User: What are the target and the starting design, and how do they sit together?

Advisor: The target is a cysteine-rich secretory family protein from Anseongella ginsenosidimutans, possibly a single domain of it. The starting nanobody has no reliably placed position on it. All structures and binding changes here are computed, not measured, and come from a model's rating of each variant's interface.

User: Here are the sequences, each numbered consecutively along its chain.

Target: MEQQVVQLVNKYRRSKGLSPLRTDPAMQQEAERHSLNMARGRIPLSHNGFEGRIRNVREKTGVKGRSGENVAEGYKTAREVVDAWIRSPGHRKHMLGAFDLTGVGIVRSRNGNLYFTQLFIAVKYNSK

Starting nanobody: EVQLVESGGGLVQAGGSLRLSCVASGITNPLERMAWYRQPPGNERDWVATILYDKTRYADSVKGRFTVSRDNAKNTLYLQMNSLEPEDTATYYCWDHENQIWGQGTLVTVSS

Predicted complex (target, then binder):
Amino acid sequence: MEQQVVQLVNKYRRSKGLSPLRTDPAMQQEAERHSLNMARGRIPLSHNGFEGRIRNVREKTGVKGRSGENVAEGYKTAREVVDAWIRSPGHRKHMLGAFDLTGVGIVRSRNGNLYFTQLFIAVKYNSK
Amino acid sequence: EVQLVESGGGLVQAGGSLRLSCVASGITNPLERMAWYRQPPGNERDWVATILYDKTRYADSVKGRFTVSRDNAKNTLYLQMNSLEPEDTATYYCWDHENQIWGQGTLVTVSS
């Protein structure tokens, strides 16, 4: 399911003339950790701790560019969550952002609900 | 098509050293964005080290003991592991960021 979310986001980006995002395993791990924390009720559906997740990714990957995050709860398929993010202007802005790397984490709560987190990071290059 | 093949794993006593290799085949570009991960028995895959162009980064648990390097002429990524501890026991995987592919893994067992 996590790879399906990336594939659908990249299909949407391609339809808008944008380069595909590449999956990063450190970003996937941080996204899964956030989804786990929300699924276990440790934090609400939110961006709480976003700076820490990005700091951890930067430490593991060395990339320094801008970042973004989409979260969701309660969708049952990759298509449903991606369609919902497309319809939401704030979430859509991240999907079409000037990013290069992504990671998706999906965790099911004890009630059977799925929690979704997608991280986005640009690989910053100086012009010279 | 791109493939990554790890080798150099095995059984070693605590305090020992191993060098892992990850040979890339079918590539058309340099190995510029590569990483090592490890999966201890019964656990999740954990980040170990990254090489990003001319920069390297390490997990705190391996800093000063492990060194990542590459030889682009041989399309090979290396992980030099020194002062091995039983907690380093895991299957070690290389990751190629440009091609989005894992290797098959090589098992390292560190006995006490």

Every swap is in the nanobody and builds on the baseline, the best design so far. What do p.Arg33Gln in CDR1, p.Thr50His in CDR2 and p.Trp95Glu in CDR3 do together?

Advisor: The mutant scores below the starting design. Neither docks convincingly, so contacts cannot explain the difference.

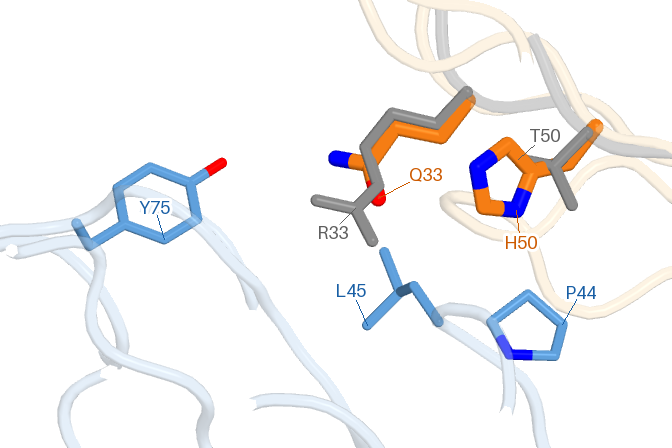
The swaps p.Arg33Gln and p.Thr50His near target Pro44, Leu45 and Tyr75, with the old binder overlaid on the new pose (old side chains gray, new orange, target residues blue). Dashes in these pictures mark polar contacts in a single prediction; the discussion ignores those that don't recur across predictions.

User: What about p.Thr50Gln with p.Arg57Tyr, both in CDR2?

Advisor: This is a poorer predicted binder, and its placement remains uncertain.

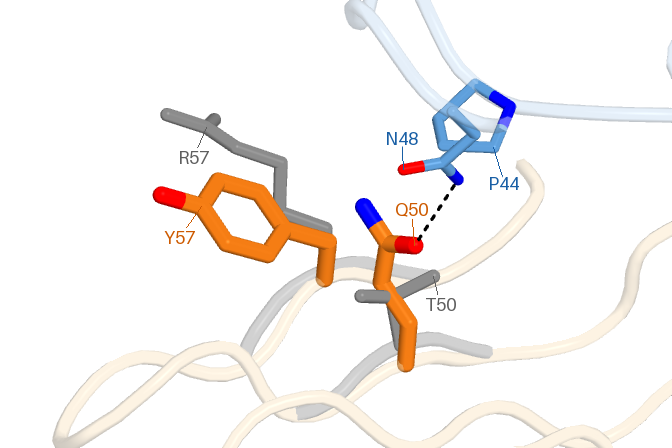
The swaps p.Thr50Gln and p.Arg57Tyr, overlaid near target Pro44 and Asn48.

User: And p.Tyr53Ile in CDR2 with p.Trp95Gln?

Advisor: The pair is expected to reduce affinity. Two aromatic rings go, but without a dependable pose their roles are unclear.

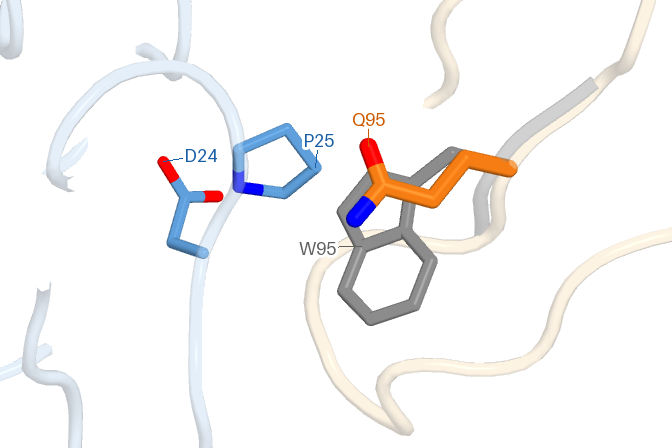
The swap p.Trp95Gln, overlaid near target Asp24 and Pro25.

User: Next are p.Arg33Met, p.Thr50Tyr and, in CDR2, p.Lys55Asp.

Advisor: That mutant is predicted to bind more weakly, again without a settled site. The starting design remains the baseline.

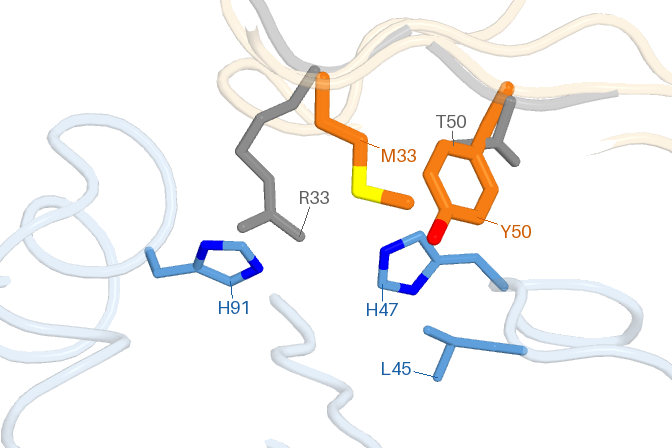
The swaps p.Thr50Tyr and p.Arg33Met, overlaid near target Leu45, His47 and His91.

User: How does p.Arg33Phe fare with p.Leu52Met in CDR2?

Advisor: It is a better predicted binder and becomes the baseline. A credible pose appears, with Phe33 resting against target Leu101 and Met52 grazing target Thr61, Gly62, Val63 and Val123. A nonpolar ring plausibly suits that leucine better than charged arginine does, though the swaps are not tested separately.

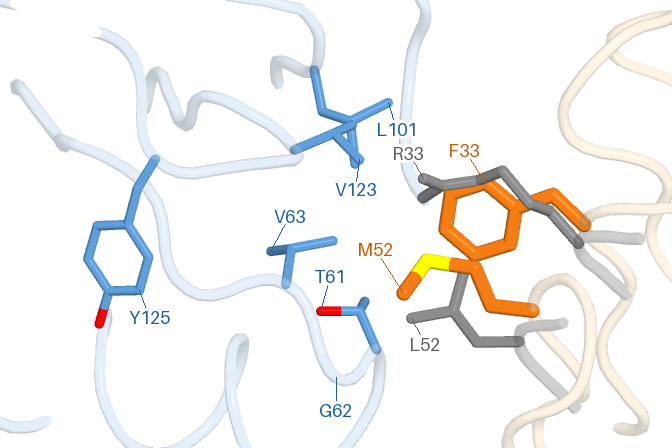
The swaps p.Leu52Met and p.Arg33Phe with target Thr61, Val63, Leu101 and Val123.

User: What follows from p.Arg57His with p.Gln100Leu in CDR3?

Advisor: The mutant scores far below the baseline and loses its defined pose. In the baseline, Arg57 lies against target Gly62, despite the like charge of target Lys64 nearby. Gln100 contacts target Arg22 and Thr23 and hydrogen-bonds to the latter's backbone. Leucine's side chain cannot make that bond, which may contribute.

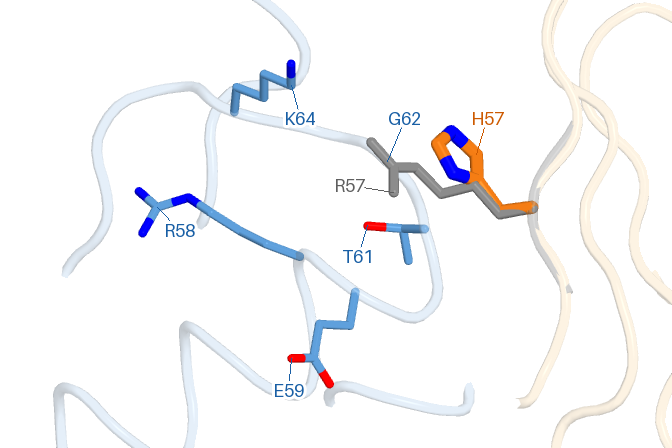
The swap p.Arg57His, laid onto the earlier pose near target Glu59, Gly62 and Lys64.

User: And p.Phe33His with p.Thr50Ser?

Advisor: Predicted binding is far weaker, with no trustworthy placement. The baseline's Phe33 meets target Leu101, while its Thr50 hydrogen-bonds to the backbone of target Lys60 and presses on target Thr61. Histidine is more polar and serine lacks threonine's methyl group, so either could weaken the packing.

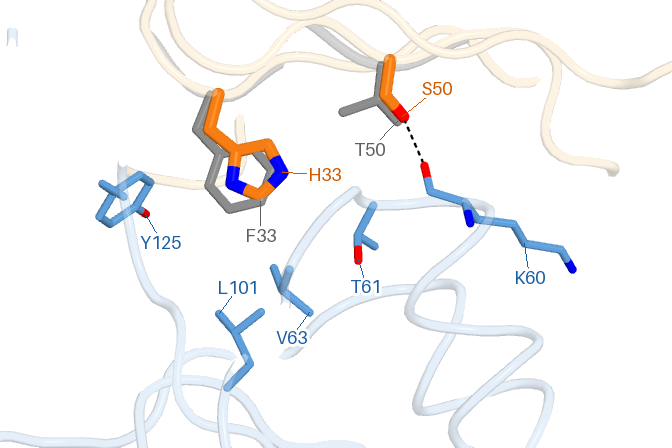
The swaps p.Phe33His and p.Thr50Ser with target Lys60, Thr61 and Leu101.

User: What about p.Met52Leu, p.Lys55Asn and, in CDR3, p.His97Asn?

Advisor: Together they are expected to enhance affinity, and all three carry forward. Leu52 settles against target Val63, which methionine only brushes. His97 touches and hydrogen-bonds to target Asp24, whereas Asn97 bonds to both target Arg22 and Asp24, probably because its amide can donate and accept at once. Position 55 has no lasting contact either way. Keeping a pose with Leu52 restored also suggests that Phe33 is what establishes it.

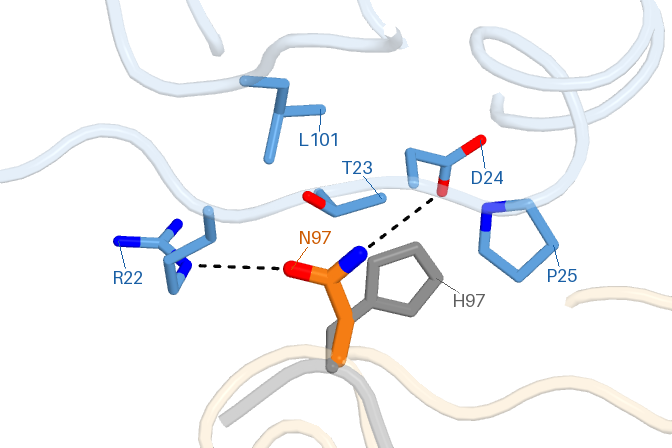
The swap p.His97Asn with target Arg22, Thr23 and Asp24.

User: Then p.Asp54Glu in CDR2, with p.Arg57Tyr and p.Asn97Tyr?

Advisor: This is a much poorer predicted binder, and the pose shifts. Tyr97 spreads over target Arg22, Thr23, Asp24 and Leu101, bonding to Asp24 but no longer to Arg22. Tyr57 keeps the contact with target Gly62 but lacks Arg57's hydrogen bond to the target Glu59 backbone. Position 54 stays uninvolved.

Binder Phe33 leaves target Thr61, Val63 and Leu101 for Arg22, while binder Tyr37 and Trp47 gain contacts with target Asp24 and Glu59, respectively. The new rings may push the nanobody off its preferred seat.

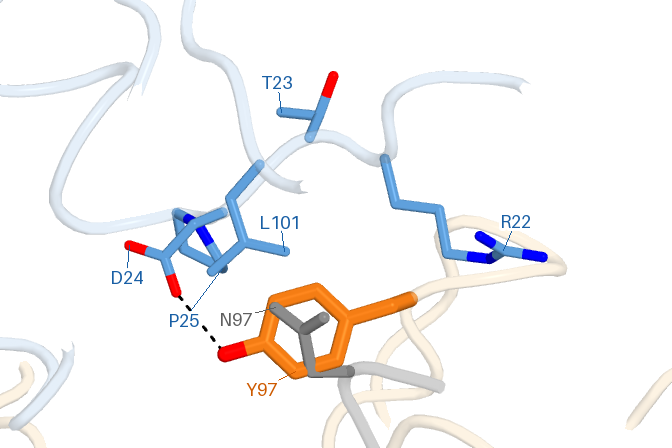
The swap p.Asn97Tyr with target Arg22, Asp24 and Leu101.

User: How about p.Tyr53Asn with p.Asn97Val?

Advisor: The mutant is predicted to bind more weakly. Asn53 reaches target Tyr125, where Tyr53 has no stable partner, but Val97 only skims target Arg22, Asp24 and Leu101. Losing asparagine's hydrogen bonds likely outweighs the new contact.

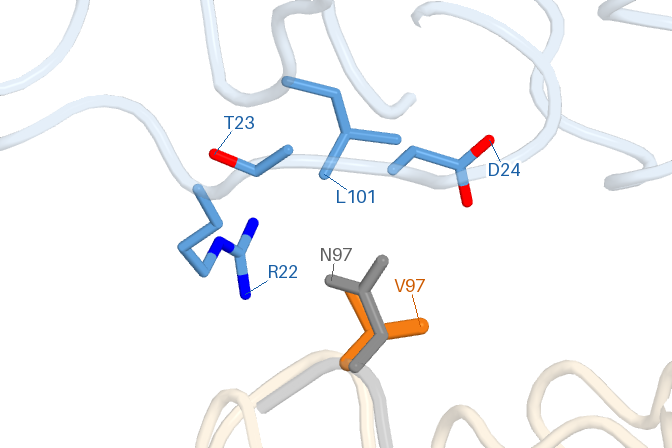
The swap p.Asn97Val with target Arg22, Asp24 and Leu101.

User: And p.Leu52Arg with p.Glu98Val in CDR3?

Advisor: This scores above the baseline and replaces it. Arg52 lies against target Val63 as leucine does, presumably using its hydrocarbon stem. Val98 gives up Glu98's salt bridge to target Arg22, leaving only a faint touch. However, binder Asn97 gains a hydrogen bond to the target Thr23 backbone, and binder Gln100 gains one to that threonine's side chain. A better seated CDR3 may more than repay the lost salt bridge.

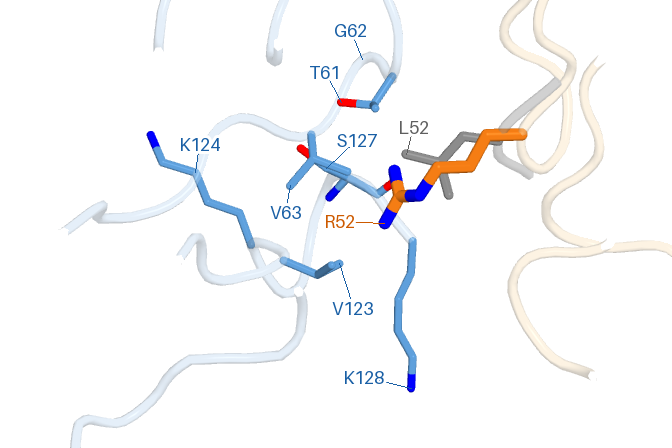
The swap p.Leu52Arg with target Val63, Val123 and Lys124.

User: What do p.Phe33His and p.Thr50His do?

Advisor: They are expected to reduce affinity sharply, and the pose becomes unreliable. They replace the ring covering target Thr61, Val63 and Leu101, and the threonine bonded to the target Lys60 backbone. A polar ring may suit that patch poorly, but His33 always comes with a swap at position 50, so their effects cannot be separated.

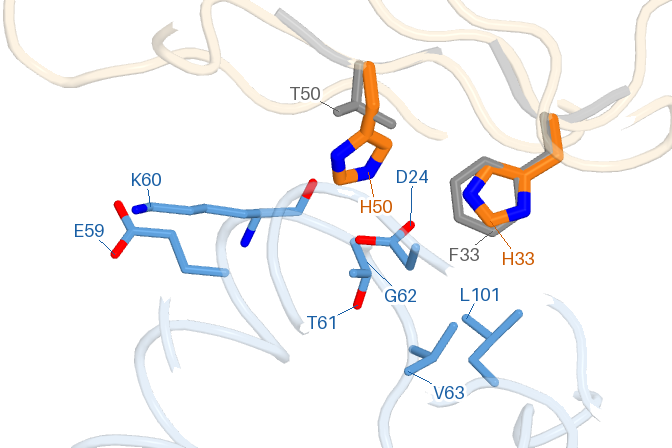
The swaps p.Thr50His and p.Phe33His with target Lys60, Thr61, Val63 and Leu101.

User: What about p.Arg52Leu with p.Asn97Gln?

Advisor: The result is a poorer predicted binder. Leu52 only brushes target Val63 and nearby residues here. Gln97 keeps the bond to the target Thr23 backbone and touches target Asp24 and Leu101, but the bonds to Arg22 and Asp24 disappear. Binder Gln100 also loses its bond to the Thr23 side chain. One extra methylene may put the amide at 97 out of register.

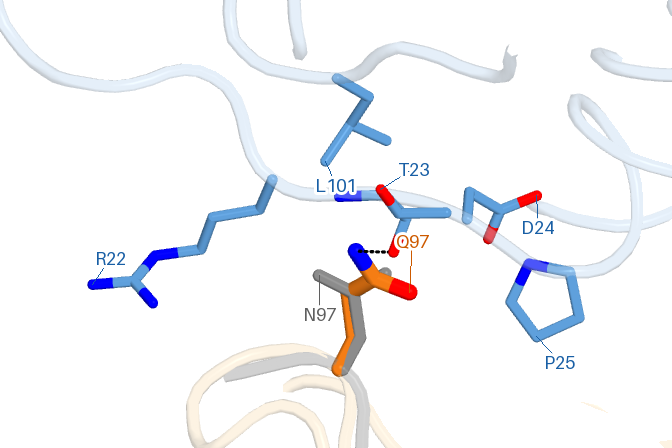
The swap p.Asn97Gln with target Arg22, Thr23, Asp24 and Leu101.

User: And p.Tyr53Phe with p.Val98Ile?

Advisor: The mutant scores about level with the baseline, which stays. Phe53 picks up a glancing contact with target Asn126, and Ile98 grazes target Arg22 as valine does. These conservative swaps seem too peripheral to matter.

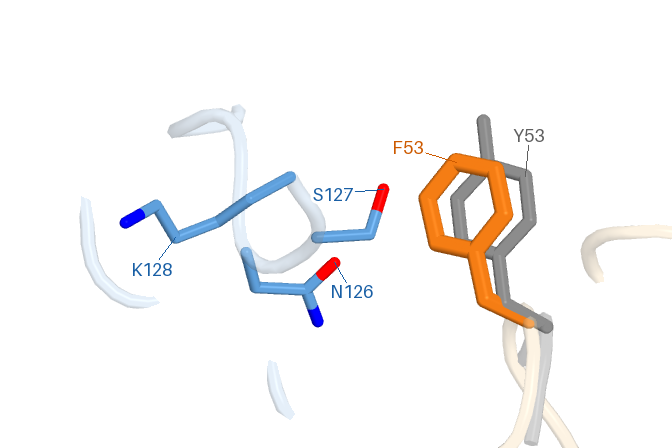
The swap p.Tyr53Phe with target Asn126, Ser127 and Lys128.

User: How do p.Trp95Val, p.Asn97Gln and p.Gln100Tyr fare?

Advisor: The nanobody is predicted to bind far more weakly and has no clear pose. The baseline's Trp95 rests on target Pro25, while its Asn97 and Gln100 hydrogen-bond along target Arg22, Thr23 and Asp24. Shrinking the tryptophan and altering both amides probably undoes CDR3's hold on this stretch.

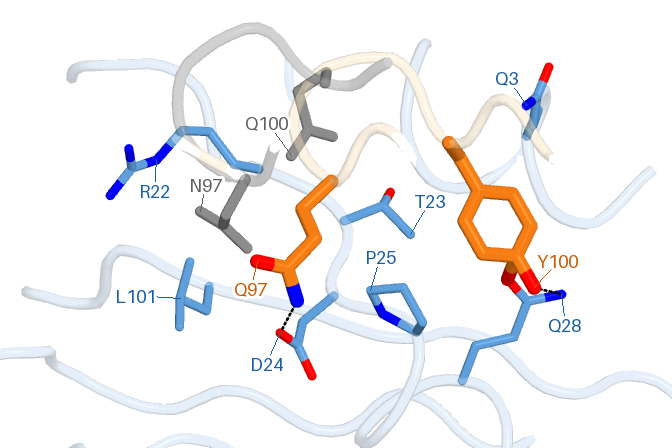
The swaps p.Asn97Gln and p.Gln100Tyr with target Arg22, Thr23, Asp24 and Pro25.

User: What about p.Phe33Leu with p.Tyr53Phe?

Advisor: It scores below the baseline. Phe33 sits firmly on target Thr61, Val63 and Leu101, whereas Leu33 makes only light contact with target Asp24, Thr61 and Leu101. Position 53 has no persistent partner, so the likelier cause is leucine filling the space less well.

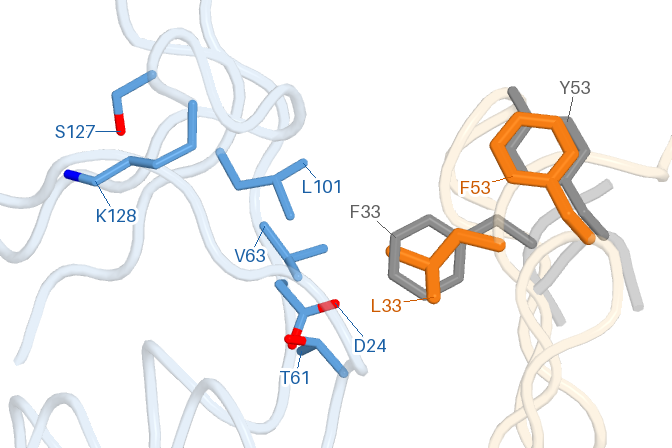
The swaps p.Phe33Leu and p.Tyr53Phe with target Thr61, Val63, Leu101 and Ser127.

User: Which design is best overall?

Advisor: The one carrying p.Arg33Phe, p.Leu52Arg, p.Lys55Asn, p.His97Asn and p.Glu98Val. It is a far better predicted binder than the start, though confidence in its interface is only moderate.

Final nanobody: EVQLVESGGGLVQAGGSLRLSCVASGITNPLEFMAWYRQPPGNERDWVATIRYDNTRYADSVKGRFTVSRDNAKNTLYLQMNSLEPEDTATYYCWDNVNQIWGQGTLVTVSS

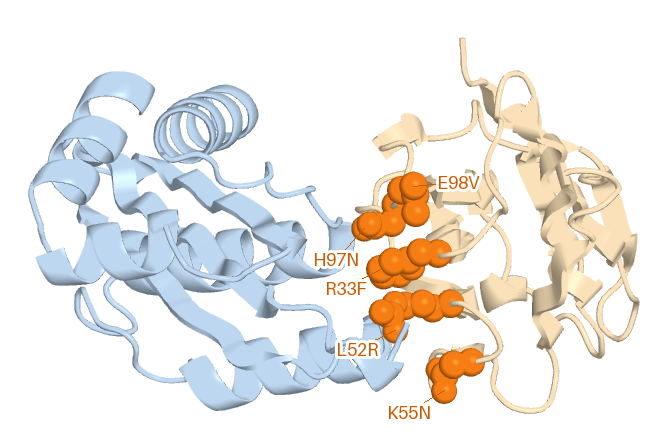
The final complex, with the target pale blue, the binder pale orange and side chains that differ from the start as orange spheres.

User: So what does this target want from a binder?

Advisor: The predictions favor a large nonpolar ring at binder position 33, covering target Thr61, Val63 and Leu101. They also favor well-fitted amides, Asn97 and Gln100, hydrogen-bonding along the target's Arg22 to Asp24 loop. In CDR2, small Thr50 bonds to the target Lys60 backbone, while the long side chains of Arg52 and Arg57 meet target Val63 and Gly62.

Binder Trp95 and the framework's Tyr37 and Trp102 pack around target Pro25. Framework Tyr37, Arg45 and Trp47 add hydrogen bonds to target Ala26, Gln29 and Lys60, respectively.

Binder positions 53 and 98 appear to tolerate conservative swaps, and a salt bridge from 98 seems dispensable. The predictions disfavor smaller or more polar residues at 33, longer or nonpolar ones at 97, and replacing Thr50, Arg57, Trp95 or Gln100, although all of this is inferred from swaps made in combination.